A site made of helices, strands and loops poses a mixed chemical problem: a binder must cover greasy side chains while finding partners for the polar groups scattered among them. Such a site was presented by the ribosomal processing cysteine protease Prp from Eubacteriales, and the binder was a nanobody. All structures and binding outcomes described here were computed, and none was measured.

Target sequence: MIQAIFFKNNENIIGFEIKNHGRDIVCSAVSILSLNTVNSLEAFTDAKYSVDYDTNGGFLKCIINKNSLCEKAILLLSSLELGLKGIEIEYPKDISLKYKEV

Starting nanobody: QVQLQESGGGLVQAGGSLRLSCAASGSIFYFLIMGWYRQAPGKQRELVAHSILGGETKYADSVKGRFTISRDNAKNTVYLQMNSLKPEDTAVYYCNAEEFRIGEPLDDYWGQGTQVTVSS

Here is the predicted structure of the unmutated complex.
């Protein structure tokens, strides 16, 4: 089961972490949404962020430096949450969303 | 299966420039994390330039300010622009691709290499 964790600070999503394994169609959908979110942060915003990924477990983590948080970055992360919620509804045994205050 | 084809190597005088190209096929290019490595005779293969997710780039200290990695998604191609070349840059240059996919280990793919020779 894929675990998607959204990191929140004062009601804003400031990052995410996605890990573990799921069905091929779910892995593909989650991969394109999360990768496009990271690329969109770079292409469309001035936000400073860190990205970490691991070759051994299908792991991706992206955290925005809260001093660089902007409306565009919050929107892009909220868009990712919307997409992953839609996948969770269709594939509830393959992905689970969780939230952590940071 | 990802396939990588390097081109653009050759012989150049010190202080000169070359642009290496690496064309990728066999996967959706958007999913590929691309890099360049080099191996000189009798040495270990070393990282030259790596494009990390989000367009962040990493360079070996020995090439910073002289080499630039870039990509063209429309052509499924990554480039290495090499300026101010030195004899110590002489090596076989290898294109590397990591296929990014959540839920699976990243697959790692290599080209055949292209020779760059910098004469003094």
């Amino acid at each position: 089961m894929i675990q998607a964790i959204f990191f929140k600070n004062n009601e804003n999503i400031i990052g995410f972490e996605i890990k573990n394994h799921g069905r091929d169609i779910v892995c593909s959908a989650v991969s394109i949404l999360s990768l496009n979110t990271v690329n969109s942060l770079e292409a469309f915003t001035d936000a400073k962020y860190s990205v970490d990924y691991d070759t051994n477990g299908g792991f991706l983590k992206c955290i925005i430096n809260k001093n660089s948080l902007c409306e565009k970055a919050i929107l892009l992360l909220s868009s990712l949450e919307l997409g992953l919620k839609g996948i969770e509804i269709e594939y509830p045994k393959d992905i689970s969303l969780k939230y952590k205050e940071v | 299966q990802v396939q990588l084809q390097e081109s653009g190597g050759g012989l150049v005088q010190a202080g000169g420039s070359l642009r290496l190209s690496c064309a990728a096929s066999g996967s959706i290019f958007y999913f590929l994390i691309m890099g360049w490595y080099r191996q000189a005779p009798g040495k270990q293969r070393e990282l030259v330039a790596h494009s990390i997710l989000g367009g962040e780039t990493k360079y070996a200290d020995s090439v910073k300010g002289r080499f630039t990695i870039s990509r063209d998604n429309a052509k499924n191609t990554v480039y290495l622009q090499m300026n101010s070349l030195k004899p110590e840059d002489t090596a076989v240059y290898y294109c590397n691709a990591e296929e990014f996919r959540i839920g699976e280990p990243l697959d790692d793919y290599w080209g055949q290499g292209t020779q760059v020779t910098v004469s003094s």

Residues are numbered sequentially along each chain, without an antibody numbering scheme. At the start, the nanobody's CDR1 lay against a target helix bearing Leu35 and Asn39, and also reached the target's Tyr53. CDR2 met that helix and the strand carrying Tyr49 and Val51, while CDR3 stretched from the target's Ile18 and Ser31 to its loop at Thr55. Each variant carried one mutation and was compared with the working design, the best found up to that point.

The CDR3 mutation E98A left predicted affinity essentially unchanged. The glutamate had only grazed the target's Tyr53 and Thr55, and alanine made no lasting contact. Elsewhere, the binder's His50 and Glu56 gained hydrogen bonds to Tyr53 and the Val51 backbone, without net benefit. The starting sequence remained the working design.

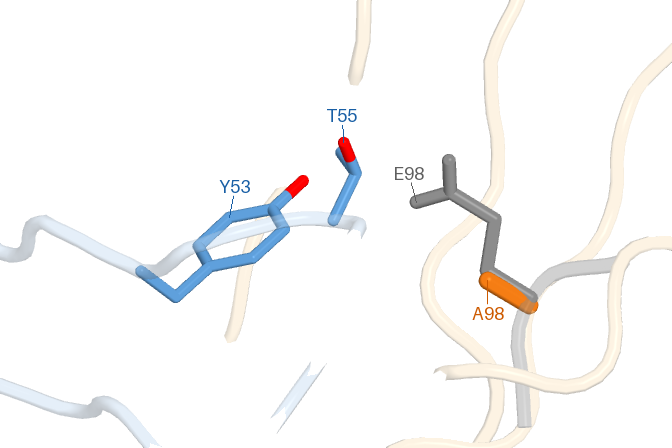
E98A beside target Tyr53 and Thr55, with the old side chain gray, the new one orange and target residues blue. Each close-up shows one of several predicted models, with close polar atoms joined by dashes; some don't hold up in repeat predictions, and the text doesn't count them.

In CDR2, G54R was predicted to be tolerated, but offered no advantage and was not kept. Glycine had formed backbone hydrogen bonds to the target's Asn39 and Tyr49. Arginine retained only the Asn39 bond, and its long, charged side chain found no partner, although the binder's His50 gained a bond to Tyr53.

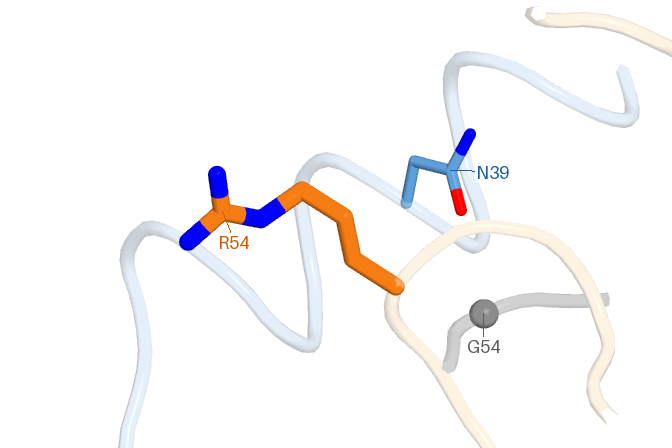
G54R near target Asn39, with the old binder laid onto the new pose.

Next door, L53M was expected neither to help nor to hurt. Leucine had packed against the target's Leu35 and Val51, whereas methionine touched Leu35 and Tyr53. One flexible hydrophobic group apparently served as well as the other, and leucine stayed.

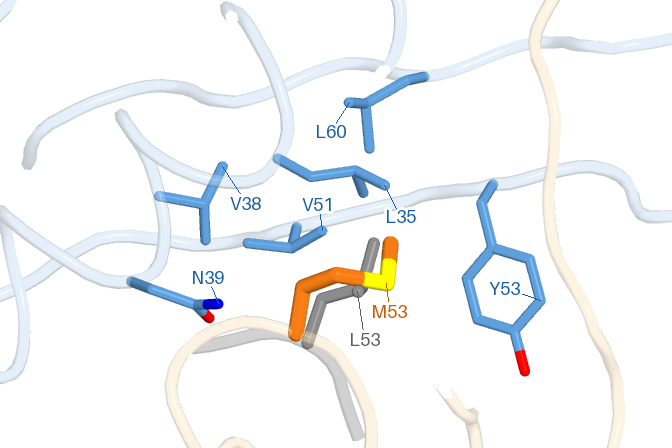
L53M among target Leu35, Val38, Val51 and Tyr53.

L106Y, in CDR3, also proved neutral for predicted binding and was set aside. Tyrosine still rested on the target's Thr55 but lost leucine's backbone hydrogen bond to it. Across the interface, the binder's Phe29, Leu32 and Leu53 gained packing, while Phe31 left the target's Ile32, and both Tyr30 and Gly54 lost bonds to its Asn39. These shifts may have cancelled out.

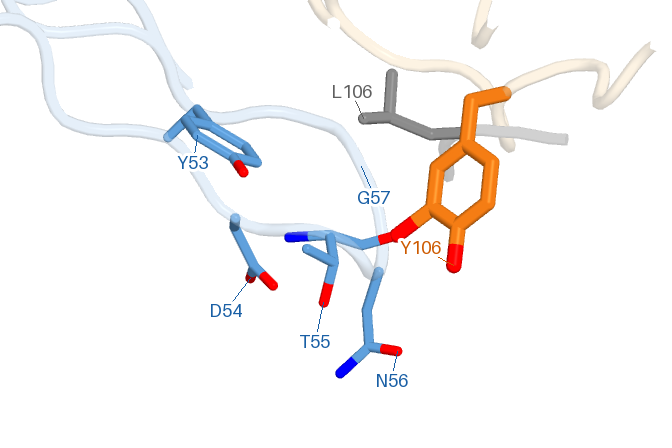
L106Y beside the target segment from Tyr53 to Gly57.

Predicted affinity decreased with G103R, so glycine was retained. The backbone of this CDR3 residue had been hydrogen-bonded to the target's His21, and with arginine the complex could not be modelled reliably. A bulky side chain may not fit here, or the loop may need a conformation that glycine adopts most easily.

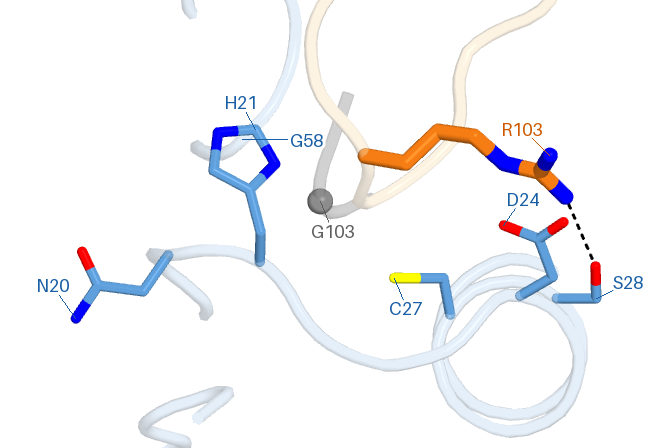
G103R near target Asn20, His21, Asp24 and Cys27.

The CDR2 mutation H50N made little difference to predicted binding and was not adopted. Histidine had only brushed the target's Tyr53, and asparagine had no stable contact, consistent with a peripheral position. The binder's Tyr30 lost its hydrogen bond to the target's Asn39 at no evident cost.

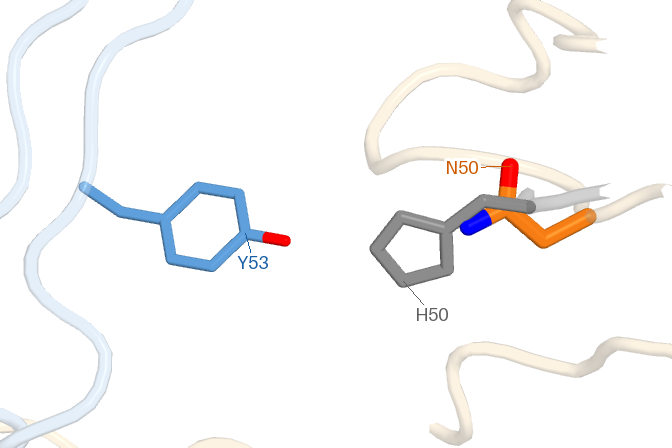
H50N beside target Tyr53.

L106F was predicted to improve binding and entered the working design. Phenylalanine preserved the backbone hydrogen bond to the target's Thr55 and extended leucine's packing to Tyr53, Asp54 and Gly57. A flat, nonpolar ring seemed well suited to lying along this loop. Tyrosine had brought no such gain, perhaps because its hydroxyl forced a placement that sacrificed the backbone bond.

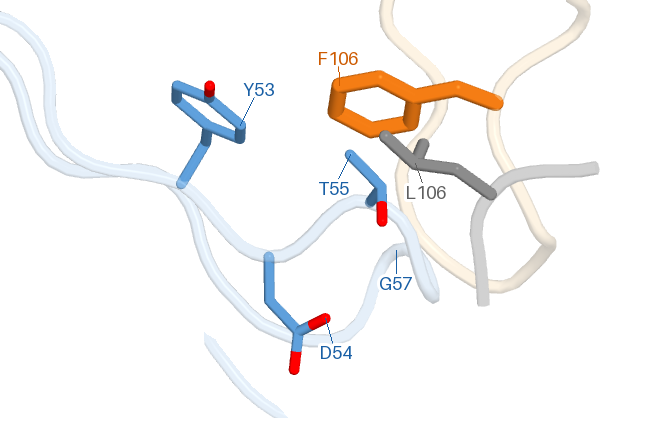
L106F against target Tyr53, Asp54, Thr55 and Gly57.

At the same position, F106I was expected to hurt. Isoleucine held the backbone bond and touched the target's Tyr53 and Thr55, but no longer covered Asp54 or Gly57. The binder's Glu98 and Phe100 gained contacts with Tyr53, while Gly103 lost its bond to the target's His21. The smaller, branched side chain probably covered too little surface, and phenylalanine stayed.

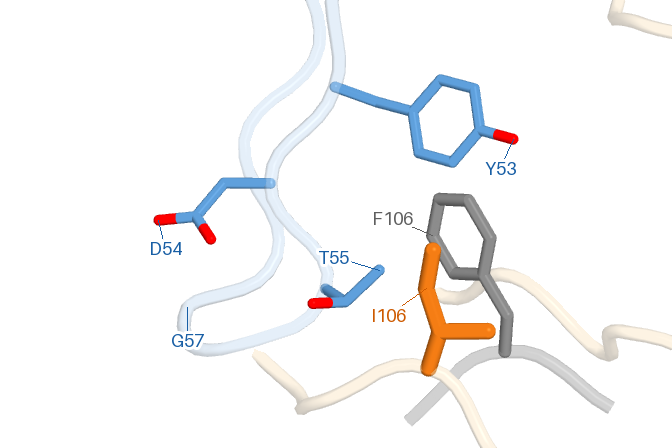
F106I against target Tyr53, Asp54, Thr55 and Gly57.

With Y30N in CDR1, predicted affinity decreased sharply, and the variant was discarded. In the working design, the tyrosine packed on the target's helical Asn39, Glu42 and Ala43, and its backbone bonded to Asn39. Asparagine yielded no dependable model of the complex. A short amide presumably could not replace the ring's broad contact with the helix.

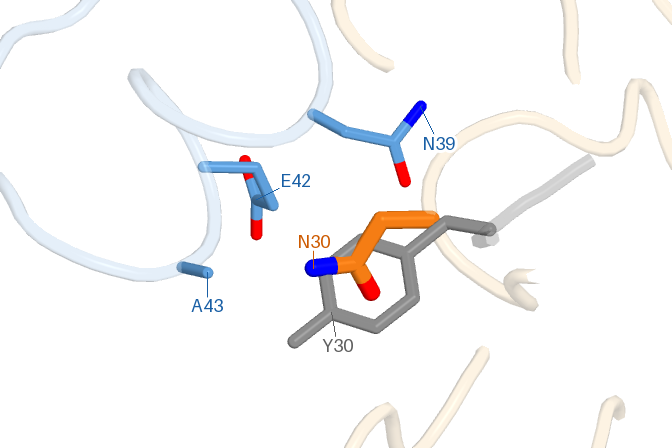
Y30N near target Asn39, Glu42 and Ala43, with the variant laid onto the earlier design's pose.

L32F, also in CDR1, was predicted to be severely damaging. Leucine had nestled against the target's Val51 and Tyr53, whereas the phenylalanine variant could not be placed with confidence. The rigid ring may have been too large for the space beside this strand, and leucine was kept.

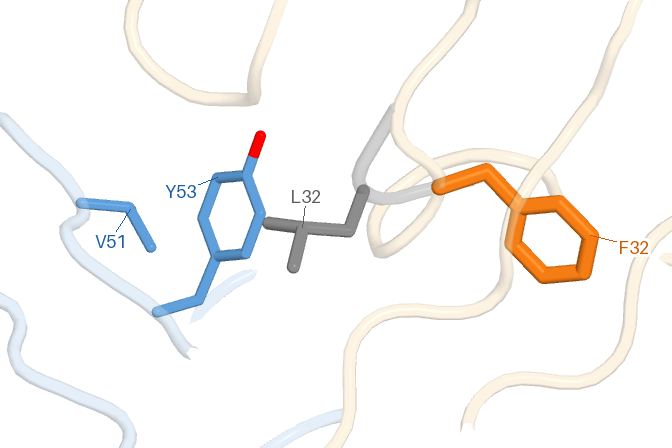
L32F near target Val51 and Tyr53, with the variant laid onto the earlier design's pose.

Y30F was predicted to impair binding greatly and was dropped. It removed only a hydroxyl, yet no reliable pose emerged. Tyrosine's packing on the target's Asn39, Glu42 and Ala43 and its backbone bond should all have been available to phenylalanine, so those contacts did not explain the loss. Together with Y30N, the result suggested that this polar helix face needed both ring and hydroxyl.

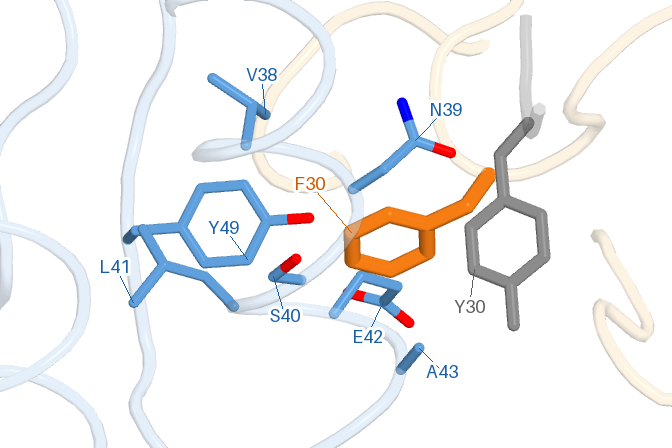
Y30F near target Asn39, Glu42 and Ala43, with the variant laid onto the earlier design's pose.

The CDR1 mutation I33F lowered predicted affinity and was not kept. Isoleucine had packed on the target's Tyr53, which the larger ring scarcely reached. The binder gained contacts from Leu53 and Asn73 to the target's Asn39, and from the Glu104 backbone to Gly57, but these apparently did not compensate.

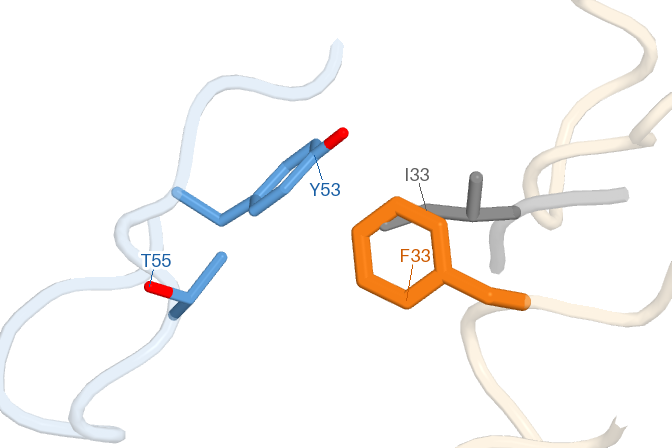
I33F beside target Tyr53 and Thr55.

L53F was expected to hurt binding, leaving leucine in place. By this stage the leucine lay against the target's Val38 and Glu42, while phenylalanine touched Leu35, Val38, Tyr53 and Leu60. Wider hydrophobic contact thus brought no benefit, for reasons the contacts did not reveal. Accommodating the ring may have disturbed the overall fit.

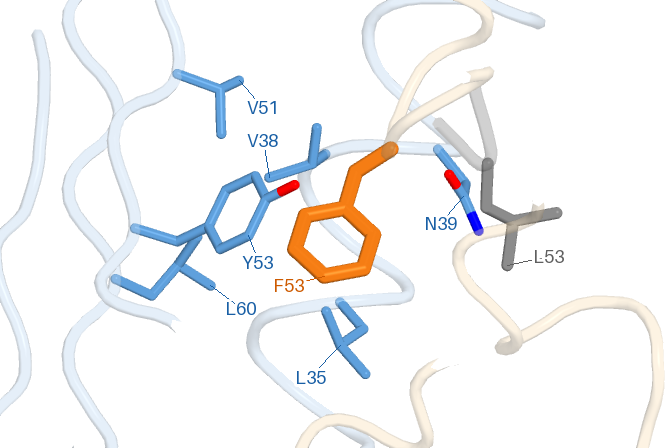
L53F among target Leu35, Val38, Tyr53 and Leu60, with the old binder laid onto the new pose.

Predicted affinity increased with E104G in CDR3, which was carried forward. Glutamate had only skimmed the target's His21, Asn56 and Gly57, and glycine remained just as loosely associated with Asn56 and Gly57, so no new contact explained the gain. Glycine may have relaxed the loop or removed an unhelpful charge, since in the starting model the glutamate had been close to the target's Asp24.

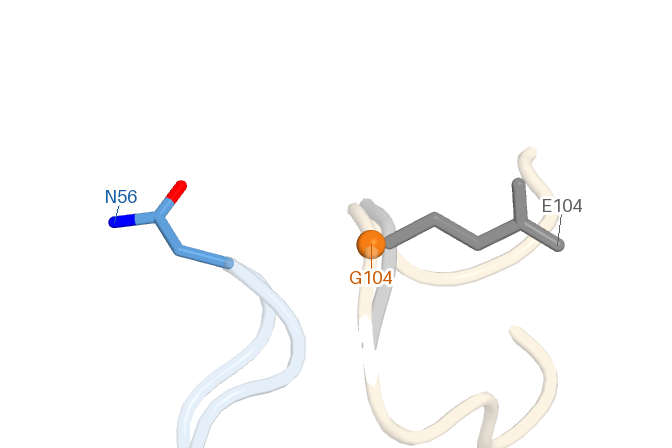
E104G near target Asn56.

L53Y was predicted to be highly damaging and was not retained. The binder's leucine had packed on the target's Val38 and Glu42, and tyrosine gave no trustworthy pose. Considered with the methionine and phenylalanine variants, this suggested that the position accepted flexible, nonaromatic side chains more readily than rings.

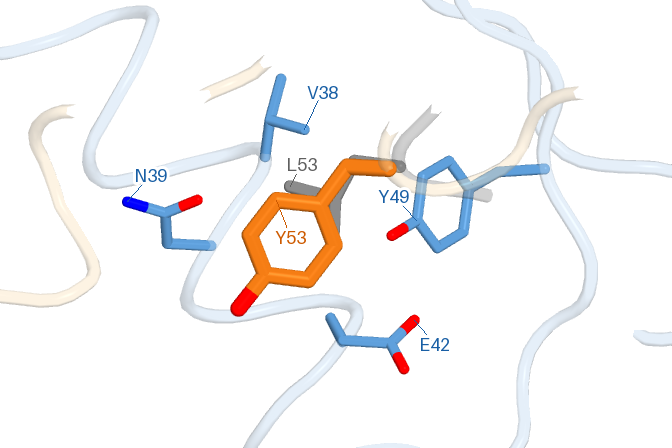
L53Y near target Val38, Asn39, Glu42 and Tyr49.

In CDR3, I102L was predicted to be advantageous and joined the working design. Isoleucine had touched the target's Ile18 and Cys27, with a backbone hydrogen bond to Ser31. Leucine kept these, added packing on Ile2, Val30 and Gly58, and formed backbone bonds to His21 and Gly58. Moving the branch one carbon outward probably seated the residue better in this hydrophobic pocket. An unfavorable approach between the binder's Glu56 and the target's Asp52 also disappeared.

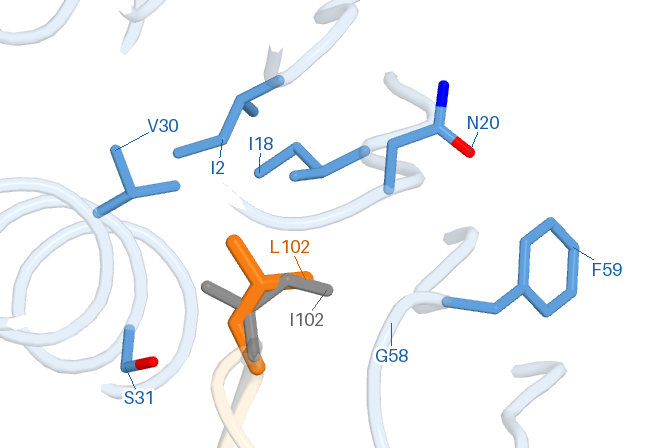
I102L among target Ile2, Ile18, Val30, Ser31 and Gly58.

F106H was predicted to impair binding, and phenylalanine was again retained. Histidine maintained packing on the target's Tyr53 and Thr55 and the backbone bond, but exchanged packing on Asp54 for a hydrogen bond to that residue's backbone. The binder's Gly104 also bonded to Gly57. These polar gains were apparently worth less than coverage by a larger, nonpolar ring.

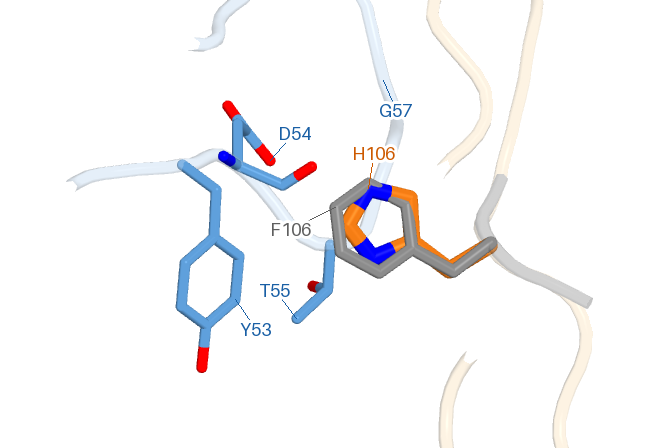
F106H against target Tyr53, Asp54, Thr55 and Gly57.

The CDR2 mutation G54S was expected to help, and it was adopted. Glycine had offered a backbone hydrogen bond to the target's Tyr49, whereas serine packed along Tyr49, Ser50 and Val51. The binder's Leu32 and Leu53 lost contact with Val51 and Val38, respectively. A small side chain could apparently settle against this strand in a way that arginine, tried on the starting design, had not.

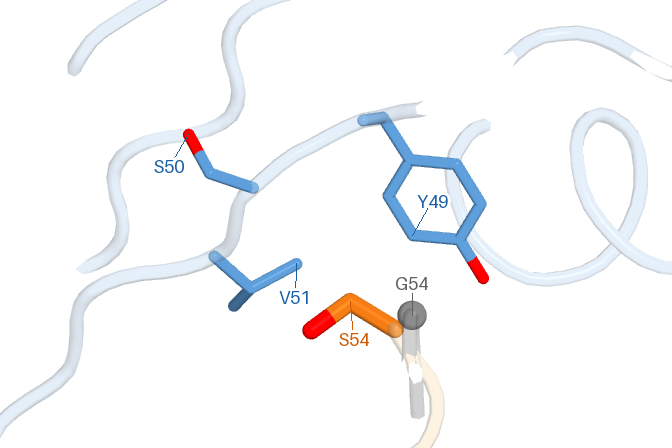
G54S against target Tyr49, Ser50 and Val51.

The best design overall therefore combined G54S/I102L/E104G/L106F. Its predicted binding was far better than that of the starting nanobody, and its interface was modelled with confidence.

Final nanobody: QVQLQESGGGLVQAGGSLRLSCAASGSIFYFLIMGWYRQAPGKQRELVAHSILSGETKYADSVKGRFTISRDNAKNTVYLQMNSLKPEDTAVYYCNAEEFRLGGPFDDYWGQGTQVTVSS

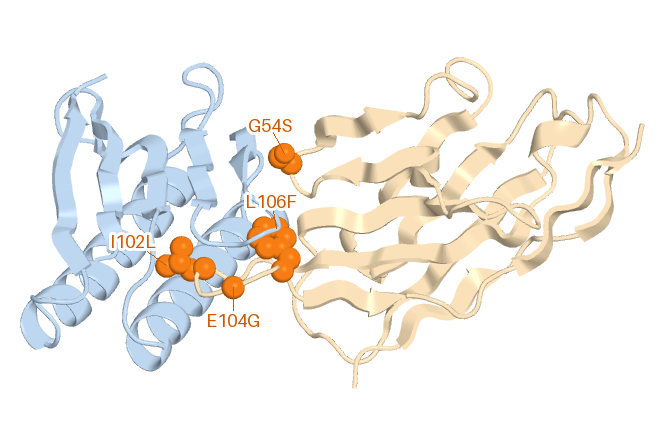
The whole final complex, with the target pale blue, the binder pale orange and side chains that differ from the start shown as orange spheres.

For this target, the predictions favored close fit over added bulk. In CDR3, they favored leucine at binder position 102, filling the pocket around the target's Ile2, Ile18, Cys27 and Val30, and phenylalanine at 106, covering Tyr53 to Thr55. Both residues paired nonpolar packing with backbone hydrogen bonds, and glycine was preferred between them at 103 and 104. The binder's Phe29 and Phe100 supplied further packing on the target's helix and Leu60, but were never varied.

In CDR1, the predictions favored tyrosine at binder position 30 against the target's Asn39, Glu42 and Ala43, with aliphatic residues at 32 and 33 against its Tyr53. In CDR2, they favored leucine or methionine at 53 and a small serine at 54, while binder positions 50 and 98 mattered little. The changes to avoid were aromatic rings at binder positions 32, 33 and 53, arginine at 103, isoleucine or histidine in place of Phe106, and replacement of Tyr30, even by phenylalanine.